A nanobody against ParB

A phenylalanine on a helix of ParB, from Enterobacterales, anchors a greasy patch bordered by charged side chains, and that is where we look today. Every structure and every effect on binding we discuss is inferred by computation rather than observed.

Here is the target: MAGFVFCGVNTSHAADTYRVVRVLDGDTIEILVNARPARIRLADIDAPEKKQPFGQRSRQFLTSLVGGKEVSLSGDKHDRYGRILGRVFVKGRDNECMKYMEKTDLCTRAYYVNEEMVKAGLAWAYRYKGKVTSPNMEHLEIEARAERRGLWSAPAIEPWRWRQSTKG

And here is the starting nanobody: QVQLVESGGGLVQAGGTLKLSCAASGSIISTYTVAWYRQAPGKQRELVASISSSGSTNYADSVKGRFTISKDNAENTLYLRMNSLKPEDTAVYYCKARYSGPFTEYTYWGQGTQVTVSS

Co-folded model of the target and the binder:
């Protein structure tokens, strides 16, 4: 469905949610908007490419966060490929709350999925012309690297360099 | 490496005041639940006060009204202001940061700073 217009996404409130029907890689998901698929690129992060080391782990982690679940979105900008650049949020258990009380059905919160990917060491902070687009994502990347999470547990090649080195 | 470094401990007379600081690396203070714990000799480590990433605070009953937890996200620093100190407050005080995500959990501890309250 080339040229699908992503209308009806309300970026003003968390009340509007969309079901995730596919996770394509570590920074791209497919949601349903009015029963039609739309592709969302996770803003401010850059996941390893599918065939790159950690590419499958990055995708699997994102799938665990959002697969088959309802997500909310913030952002309406598009990348150079026409995908919507989005901040993705998913409701889940508030595990801090869970540790203190038996009220498990009251212990919920929203998780910022883009940040979870970087925090776990399964995506880089996105860089445009060498500069990060989100200082907060850079701080999370530094933490993940210092703790040798995911990508940082082994020598890693940046996705932009991987794309150039494997370009057909 | 992520580090939490406490300072501001020392010897103080009963009724006195101390302010502890915990300097953190990265964005720990703004994104984690951060807390002060203390451990007296021969006792188990116990929670003194905590402050969530959104600013919600919790205090042990033994310190309510006397201690105040606060933080500075820009300076990436956690504080504990301790007023009306008692000999029973004598302990090593530890800074802790905890993040409990949907599938991930990260915990960091500082090295501790000694607080000694003499009568």
């Amino acid at each position: 469905m080339a040229g699908f217009v992503f209308c009806g996404v309300n970026t003003s409130h968390a009340a509007d949610t969309y079901r995730v029907v596919r996770v394509l890689d570590g920074d791209t998901i497919e949601i349903l908007v009015n029963a039609r698929p739309a592709r969302i690129r996770l803003a401010d992060i850059d996941a390893p490419e599918k065939k790159q080391p950690f590419g499958q782990r990055s995708r699997q982690f994102l799938t665990s966060l959002v697969g088959g679940k309802e997500v909310s979105l913030s952002g309406d900008k598009h990348d150079r490929y026409g995908r919507i650049l989005g901040r993705v949020f998913v409701k889940g258990r508030d595990n801090e709350c869970m540790k203190y009380m038996e009220k498990t059905d009251l212990c919920t919160r929203a998780y910022y999925v883009n940040e979870e990917m970087v925090k776990a060491g399964l995506a880089w902070a996105y860089r445009y012309k060498g500069k990060v687009t989100s200082p907060n994502m850079e701080h999370l990347e530094i933490e993940a690297r210092a703790e040798r999470r995911g990508l940082w547990s082994a020598p890693a090649i940046e996705p932009w360099r991987w794309r150039q080195s494997t370009k057909g | 490496q992520v580090q939490l470094v406490e300072s501001g401990g020392g010897l103080v007379q009963a009724g006195g005041t101390l302010k502890l600081s915990c300097a953190a690396s990265g964005s720990i203070i703004s994104t984690y639940t951060v807390a002060w714990y203390r451990q007296a000799p021969g006792k188990q480590r116990e929670l003194v006060a905590s402050i969530s990433s959104s600013g919600s605070t919790n205090y042990a009953d033994s310190v309510k009204g006397r201690f105040t937890i606060s933080k500075d996200n820009a300076e990436n620093t956690l504080y504990l202001r301790m007023n009306s100190l008692k000999p029973e407050d004598t302990a090593v005080y530890y800074c802790k940061a905890r993040y409990s995500g949907p599938f991930t959990e990260y915990t960091y501890w500082g090295q501790g700073t000694q607080v000694t309250v003499s009568s």

Numbering runs sequentially along each chain, without an antibody scheme. That phenylalanine is the target's Phe61. The binder's CDR3 loop covers it and nearby Leu65 and Tyr111, while binder tyrosines reach the target's Glu116, Lys119, Glu143 and Arg149. Each design modifies the running best, initially this starting sequence.

1. We begin with I28F+P102I. The binder's Ile28, in CDR1, grazes target Glu143, and Pro102, in CDR3, rests against target Leu65 and Tyr111. The pair is worth a look, because it is predicted to impair binding greatly. No reliable pose emerges. Isoleucine's branching near the backbone may disturb the loop, but the phenylalanine could equally be responsible.

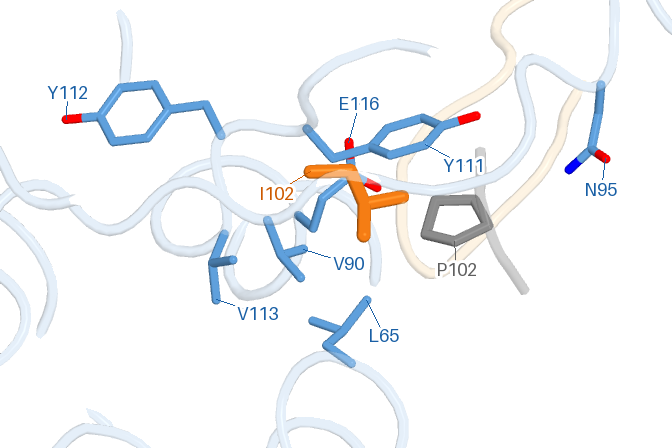
P102I on the earlier pose near target Leu65 and Tyr111, with old side chains gray, new ones orange and target residues blue. In every panel, a dashed line is a polar contact in that particular model; the text counts only contacts that most of the models share.

2. Next comes N58K+P102L+T104L. Asn58, in CDR2, has no steady partner, Pro102 lies on target Leu65 and Tyr111, and Thr104 on target Phe61. As a result of these substitutions, predicted affinity is gained, and this becomes the running best. Lys58 meets target Tyr100, Leu102 keeps proline's partners, and Leu104 extends to target Lys119 and Ala120. Added nonpolar contact plausibly outweighs losses that include binder Glu105's salt bridge, though we cannot apportion credit.

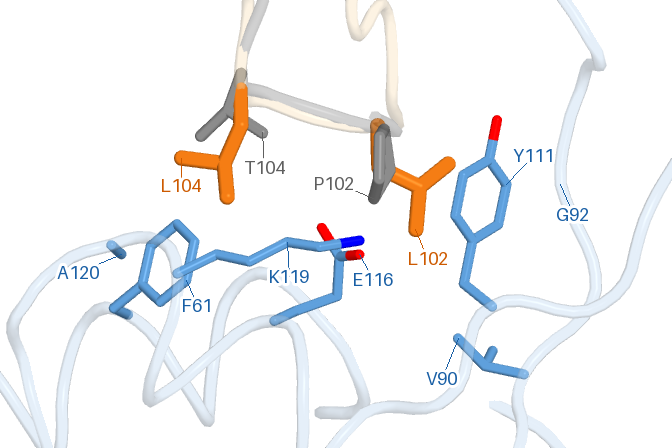
P102L+T104L among target Phe61, Tyr111, Lys119 and Ala120.

3. In S100G+G101R, both positions face target Asn95: Ser100 hydrogen-bonds to it while touching target Glu96, and Gly101 bonds through its backbone. The variant's predicted affinity sinks far below the running best. It has no convincing placement. Moving the glycine may disrupt a turn that needs its backbone freedom.

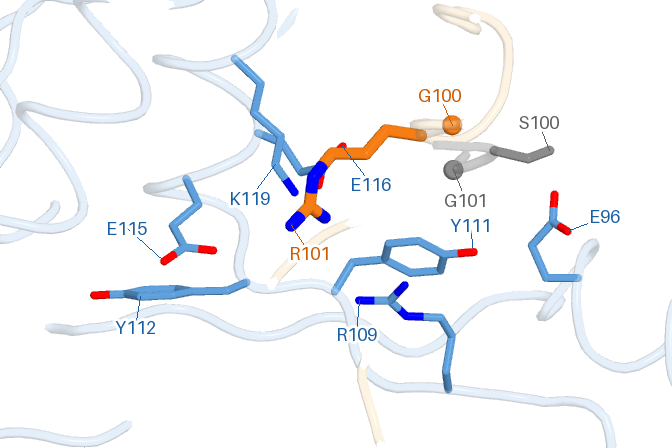
S100G+G101R on the earlier pose, near target Glu96, Tyr111 and Glu116.

4. Now take S50P+Y99E. Ser50, in CDR2, touches target Tyr100, while the binder's Tyr99 packs and hydrogen-bonds with target Glu116 and Lys119. This pair merits attention because it impairs modelled binding. The pose shifts: Pro50 meets target Tyr100 and Met101, Glu99 lands near target Glu143, and binder Tyr32 loses that same glutamate. Repulsion between acids is a plausible contributor.

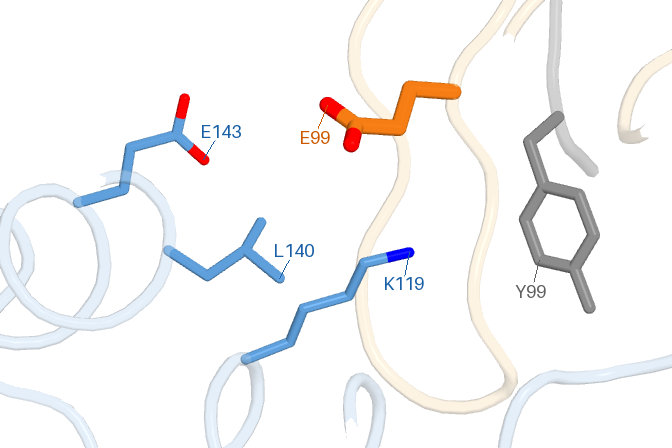
Y99E near target Lys119, Leu140 and Glu143, with the old binder laid onto the new pose.

5. Y32R+Y99A replaces Tyr32, which bonds from CDR1 to target Glu143, and Tyr99, the partner of target Glu116 and Lys119. With these substitutions, much of the predicted affinity is lost. The binder finds no dependable pose. Arginine might seem suited to a glutamate, but removing both rings probably sacrifices packing along with hydrogen bonds.

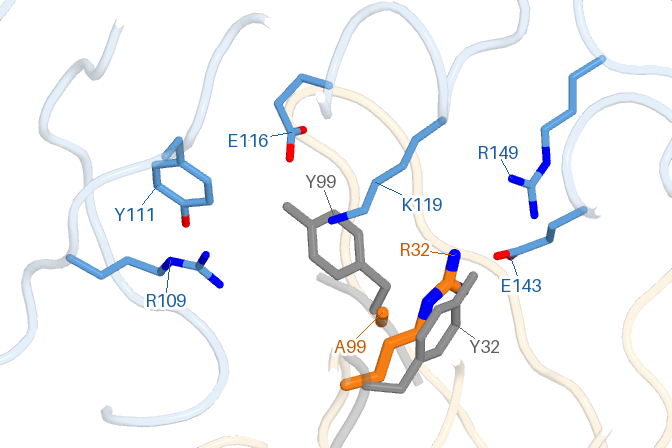
Y32R+Y99A on the earlier pose, near target Glu116, Lys119 and Glu143.

6. With G101Q+F103T we change Gly101, backbone-bonded to target Asn95, and Phe103, which covers target Phe61, Ser64 and Leu65. This variant's computed affinity falls well below the running best. Its position is uncertain. Glutamine may strain the turn, and threonine may be too short to cover the patch.

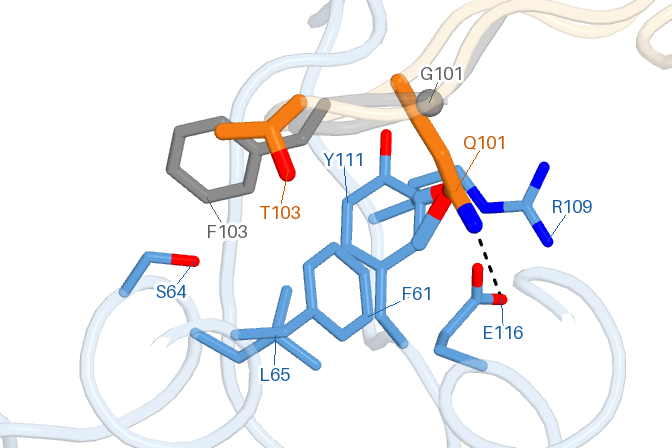
G101Q+F103T near target Phe61, Ser64, Leu65 and Tyr111.

7. Consider Y32K+S100G+G101Y. Tyr32 bonds to target Glu143, and Ser100 and Gly101 to target Asn95. The combination is worth examining because it severely impairs predicted binding. No trustworthy complex forms, perhaps because separate polar anchors are disturbed together.

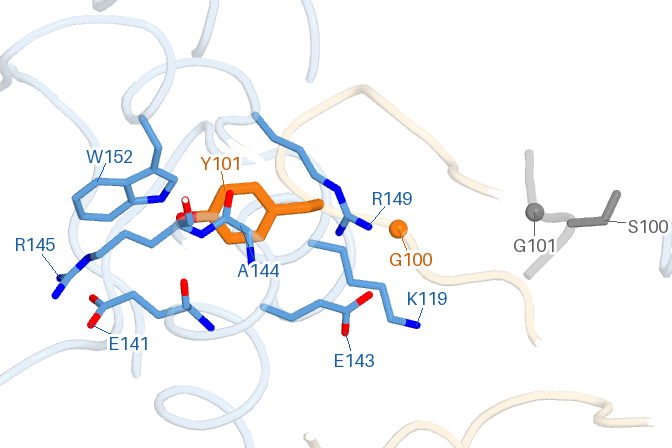
S100G+G101Y on the earlier pose, with target Lys119, Glu143 and Arg149.

8. S100D+L104I alters Ser100, beside target Asn95 and Glu96, and Leu104, which spans target Phe61, Lys119 and Ala120. As a result, modelled affinity is lost. Asp100 gains a salt bridge to target Lys99 but gives up the hydrogen bond to Asn95, and Ile104 reaches only Phe61. Leucine's shape may matter as much as its greasiness.

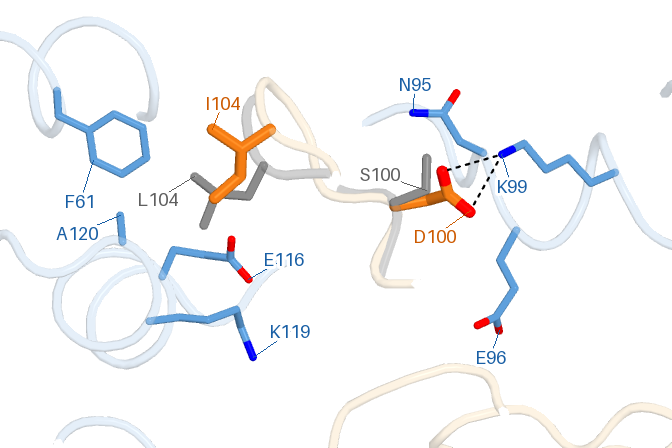
S100D+L104I among target Phe61, Asn95, Lys99 and Ala120.

9. In Y99W+L102R, the outgoing Tyr99 holds target Glu116 and Lys119, and Leu102 sits against target Leu65 and Tyr111. The variant's expected affinity drops far beneath the running best. No pose is credible. Burying arginine's charge among nonpolar groups is a likely cost, although the tryptophan may contribute.

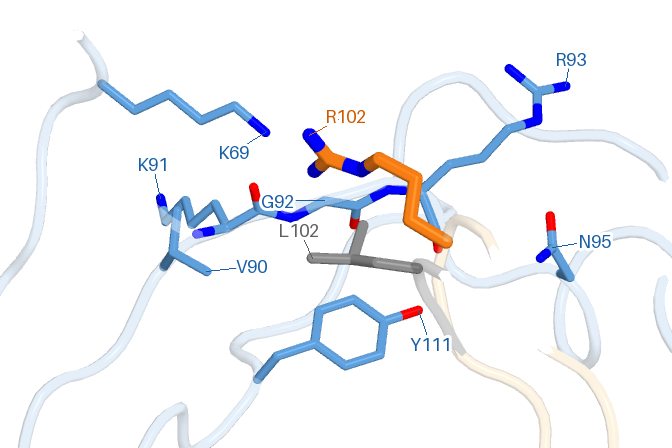
L102R on the earlier pose, near target Val90, Asn95 and Tyr111.

10. L102F+L104Y puts rings where Leu102 touches target Leu65 and Tyr111 and Leu104 touches target Phe61, Lys119 and Ala120. It deserves a look because it sharply impairs predicted binding. Phe102 adds target Val90 and a backbone bond to target Glu116, but Tyr104 retains only Phe61, and binder Ser100 switches its bond from target Asn95 to Glu96. The rings may be too bulky to seat together.

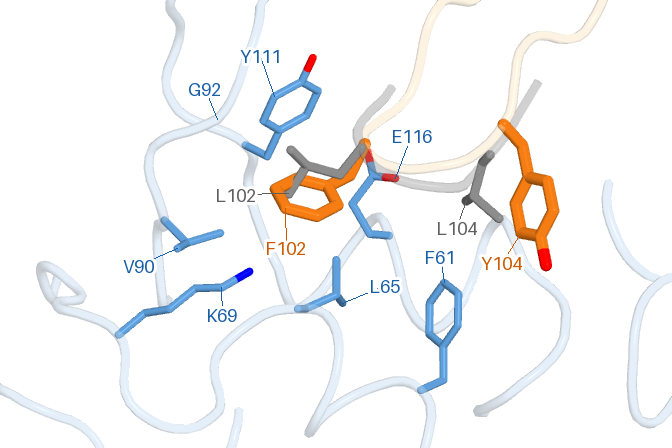
L102F+L104Y among target Phe61, Leu65, Val90 and Tyr111.

11. Then we have Y99R+F103I+L104T. Tyr99 engages target Glu116 and Lys119, while Phe103 and Leu104 share target Phe61. Following these substitutions, computed affinity is lost by a wide margin. The binder has no settled position. Shorter, branched side chains may cover Phe61 poorly, and arginine could repel Lys119.

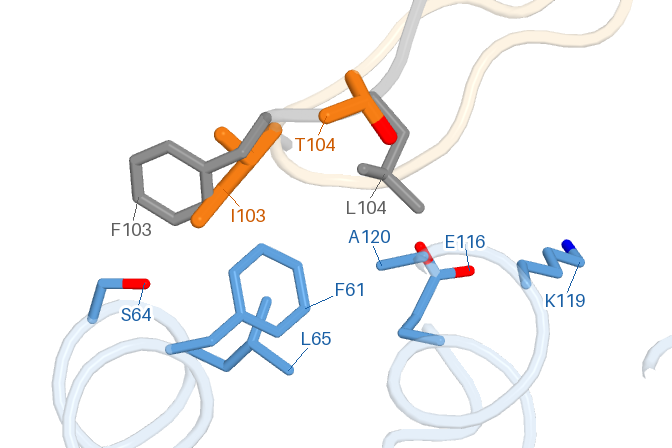
F103I+L104T near target Phe61, Leu65, Lys119 and Ala120.

12. V34L+F103K changes Val34, a CDR1 residue without steady target contact, and Phe103, on target Phe61, Ser64 and Leu65. The variant's predicted affinity rises above the running best, so we carry both forward. Lys103 keeps those partners, Leu34 stays off the target, and binder Ser50 gains a hydrogen bond to target Tyr100. Lysine's long carbon chain may cover the patch while its charge stays in water; Leu34 could also help indirectly.

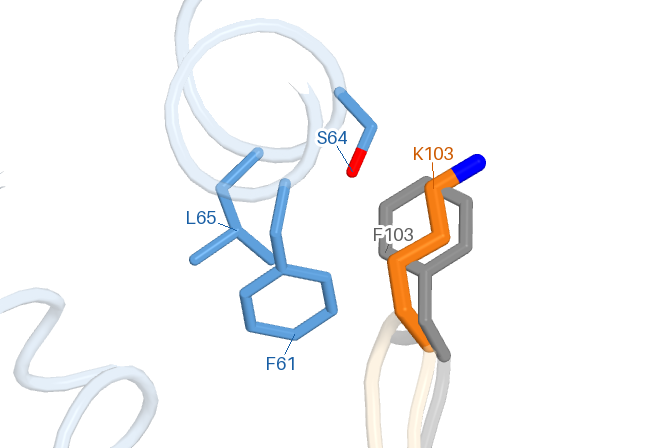
F103K against target Phe61, Ser64 and Leu65.

13. In T33V+I51W, Thr33 of CDR1 now hydrogen-bonds to target Glu96, and Ile51 of CDR2 brushes target Tyr100. The pair is worth a look, because it greatly impairs modelled binding. Val33 still touches Glu96 but cannot hydrogen-bond through its side chain, Trp51 finds no steady partner, and binder Ser50 loses its bond to Tyr100. Those polar losses may explain part of the drop.

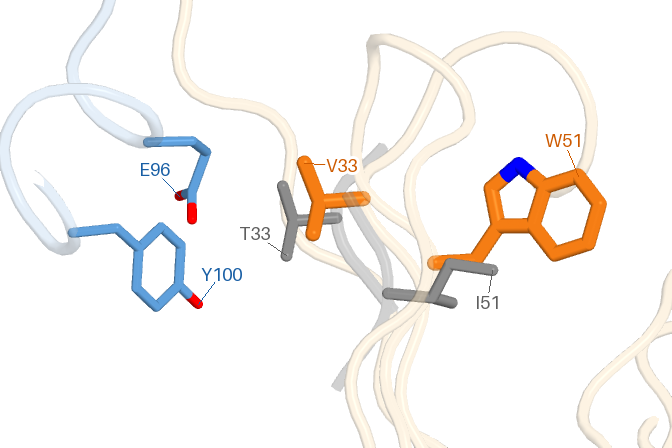
T33V+I51W with target Glu96 and Tyr100.

14. Next is L34M+Y99W+L104T. Leu34 lacks a steady partner, Tyr99 bonds to target Glu116 and leans on Lys119, and Leu104 spans target Phe61, Lys119 and Ala120. As a result of this set, predicted affinity is lost. Met34 stays clear of the target, Trp99 packs without the hydrogen bond, and Thr104 touches only Phe61. Binder Ser50, Ser100 and Tyr108 also lose hydrogen bonds, which new CDR1 contacts apparently cannot offset.

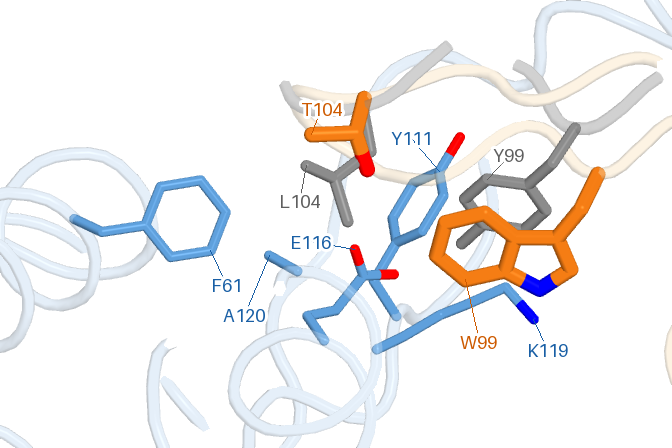
Y99W+L104T among target Phe61, Glu116, Lys119 and Ala120.

15. T31S+E105D trims Thr31, which skims target Lys119 from CDR1, and Glu105, a CDR3 residue now without a steady partner. The variant's computed affinity climbs above the running best, and both substitutions stay. Neither new residue holds the target, though binder Tyr108 adds packing against target Glu143. The contacts do not really explain the gain.

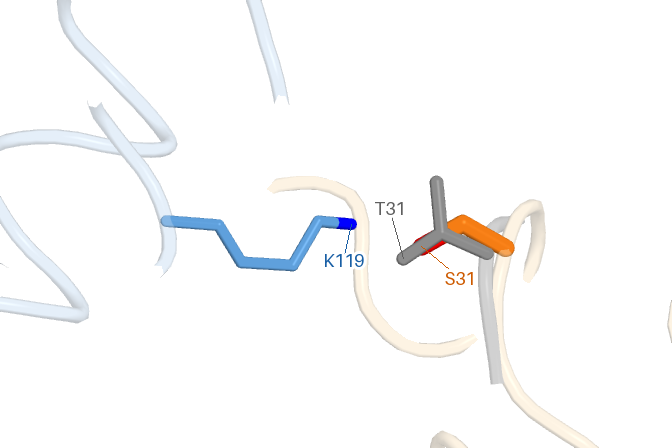
T31S beside target Lys119.

16. Take S31A+S56T+Y108G. Ser31 has no steady contact, Ser56 in CDR2 grazes target Tyr100, and Tyr108 bonds to target Glu143 and Arg149 while packing on Glu147. This set merits attention because it badly impairs predicted binding. The nanobody adopts a different pose, with Gly108's backbone bonded to target Asp94 and neither Ala31 nor Thr56 engaged. Losing the tyrosine anchor is the likeliest cause.

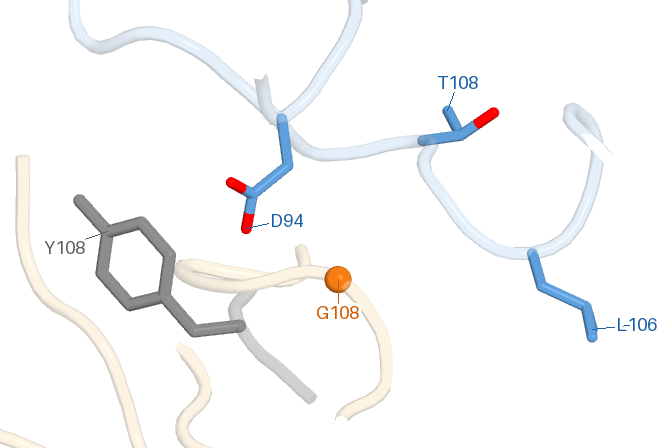
Y108G near target Asp94, Leu106 and Thr108, with the old binder laid onto the new pose.

17. In G101S+L102Y+Y106W, Gly101 lightly touches target Asn95 and Tyr111, Leu102 lies on target Leu65 and Tyr111, and Tyr106 on target Lys119 and Arg149. With these changes, a great deal of expected affinity is lost. No reliable pose appears. Enlarging all three may crowd CDR3.

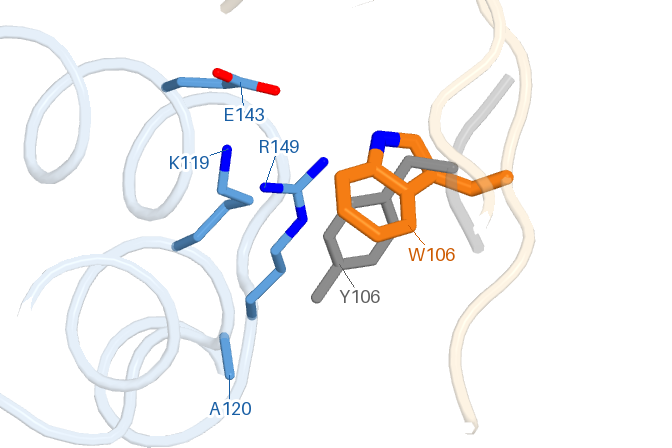
Y106W on the earlier pose, near target Lys119, Glu143 and Arg149.

18. Y32D+S53K+L104Q replaces Tyr32, bonded to target Glu143; Ser53, unengaged in CDR2; and Leu104, nestled among target Phe61, Glu116, Lys119 and Ala120. The variant's predicted affinity sinks far below the running best. Its placement is unresolved. Aspartate would probably repel Glu143, and glutamine may suit leucine's niche poorly.

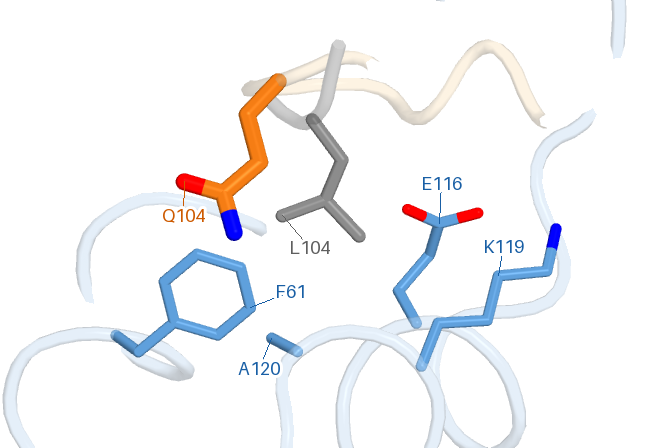
L104Q among target Phe61, Glu116, Lys119 and Ala120.

The overall best is design 15, carrying T31S+V34L+N58K+P102L+F103K+L104's predecessor change T104L+E105D. It is predicted to bind far better than the start, with a confidently modelled interface.

Its sequence is: QVQLVESGGGLVQAGGTLKLSCAASGSIISSYTLAWYRQAPGKQRELVASISSSGSTKYADSVKGRFTISKDNAENTLYLRMNSLKPEDTAVYYCKARYSGLKLDYTYWGQGTQVTVSS

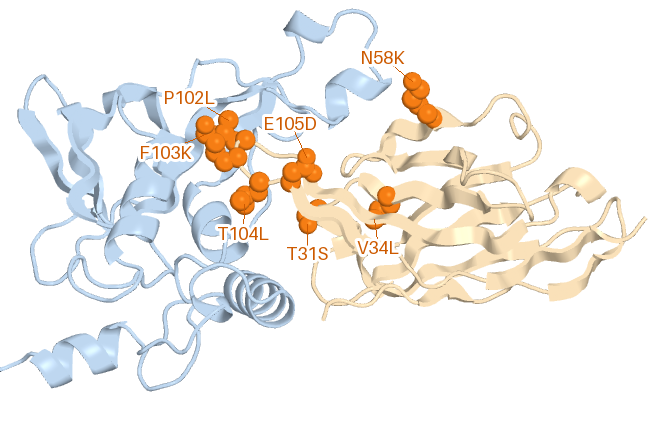
The final complex, with the target pale blue, the binder pale orange and side chains that differ from the start as orange spheres.

So what does this target want? Remembering that our substitutions always came in groups, the predictions favor leucine at binder position 102, against target Leu65 and Tyr111, and at 104, reaching from target Phe61 to Ala120. Between them, position 103 suits a side chain with reach, and lysine serves.

Around that core, they favor binder tyrosines: 99 at target Glu116 and Lys119, 32 and 108 at target Glu143, and 106 and 108 at target Arg149. Small hydroxyl residues at binder positions 33, 50 and 100 bond to target Glu96, Tyr100 and Asn95 respectively, and binder Lys58 packs on target Tyr100 and bonds to the backbone of target Lys99.

The predictions argue against replacing the binder's Gly101, putting rings or charge at 102, exchanging Leu104 for a bulkier, polar or differently branched residue, and trading the interface tyrosines for charged or tiny side chains.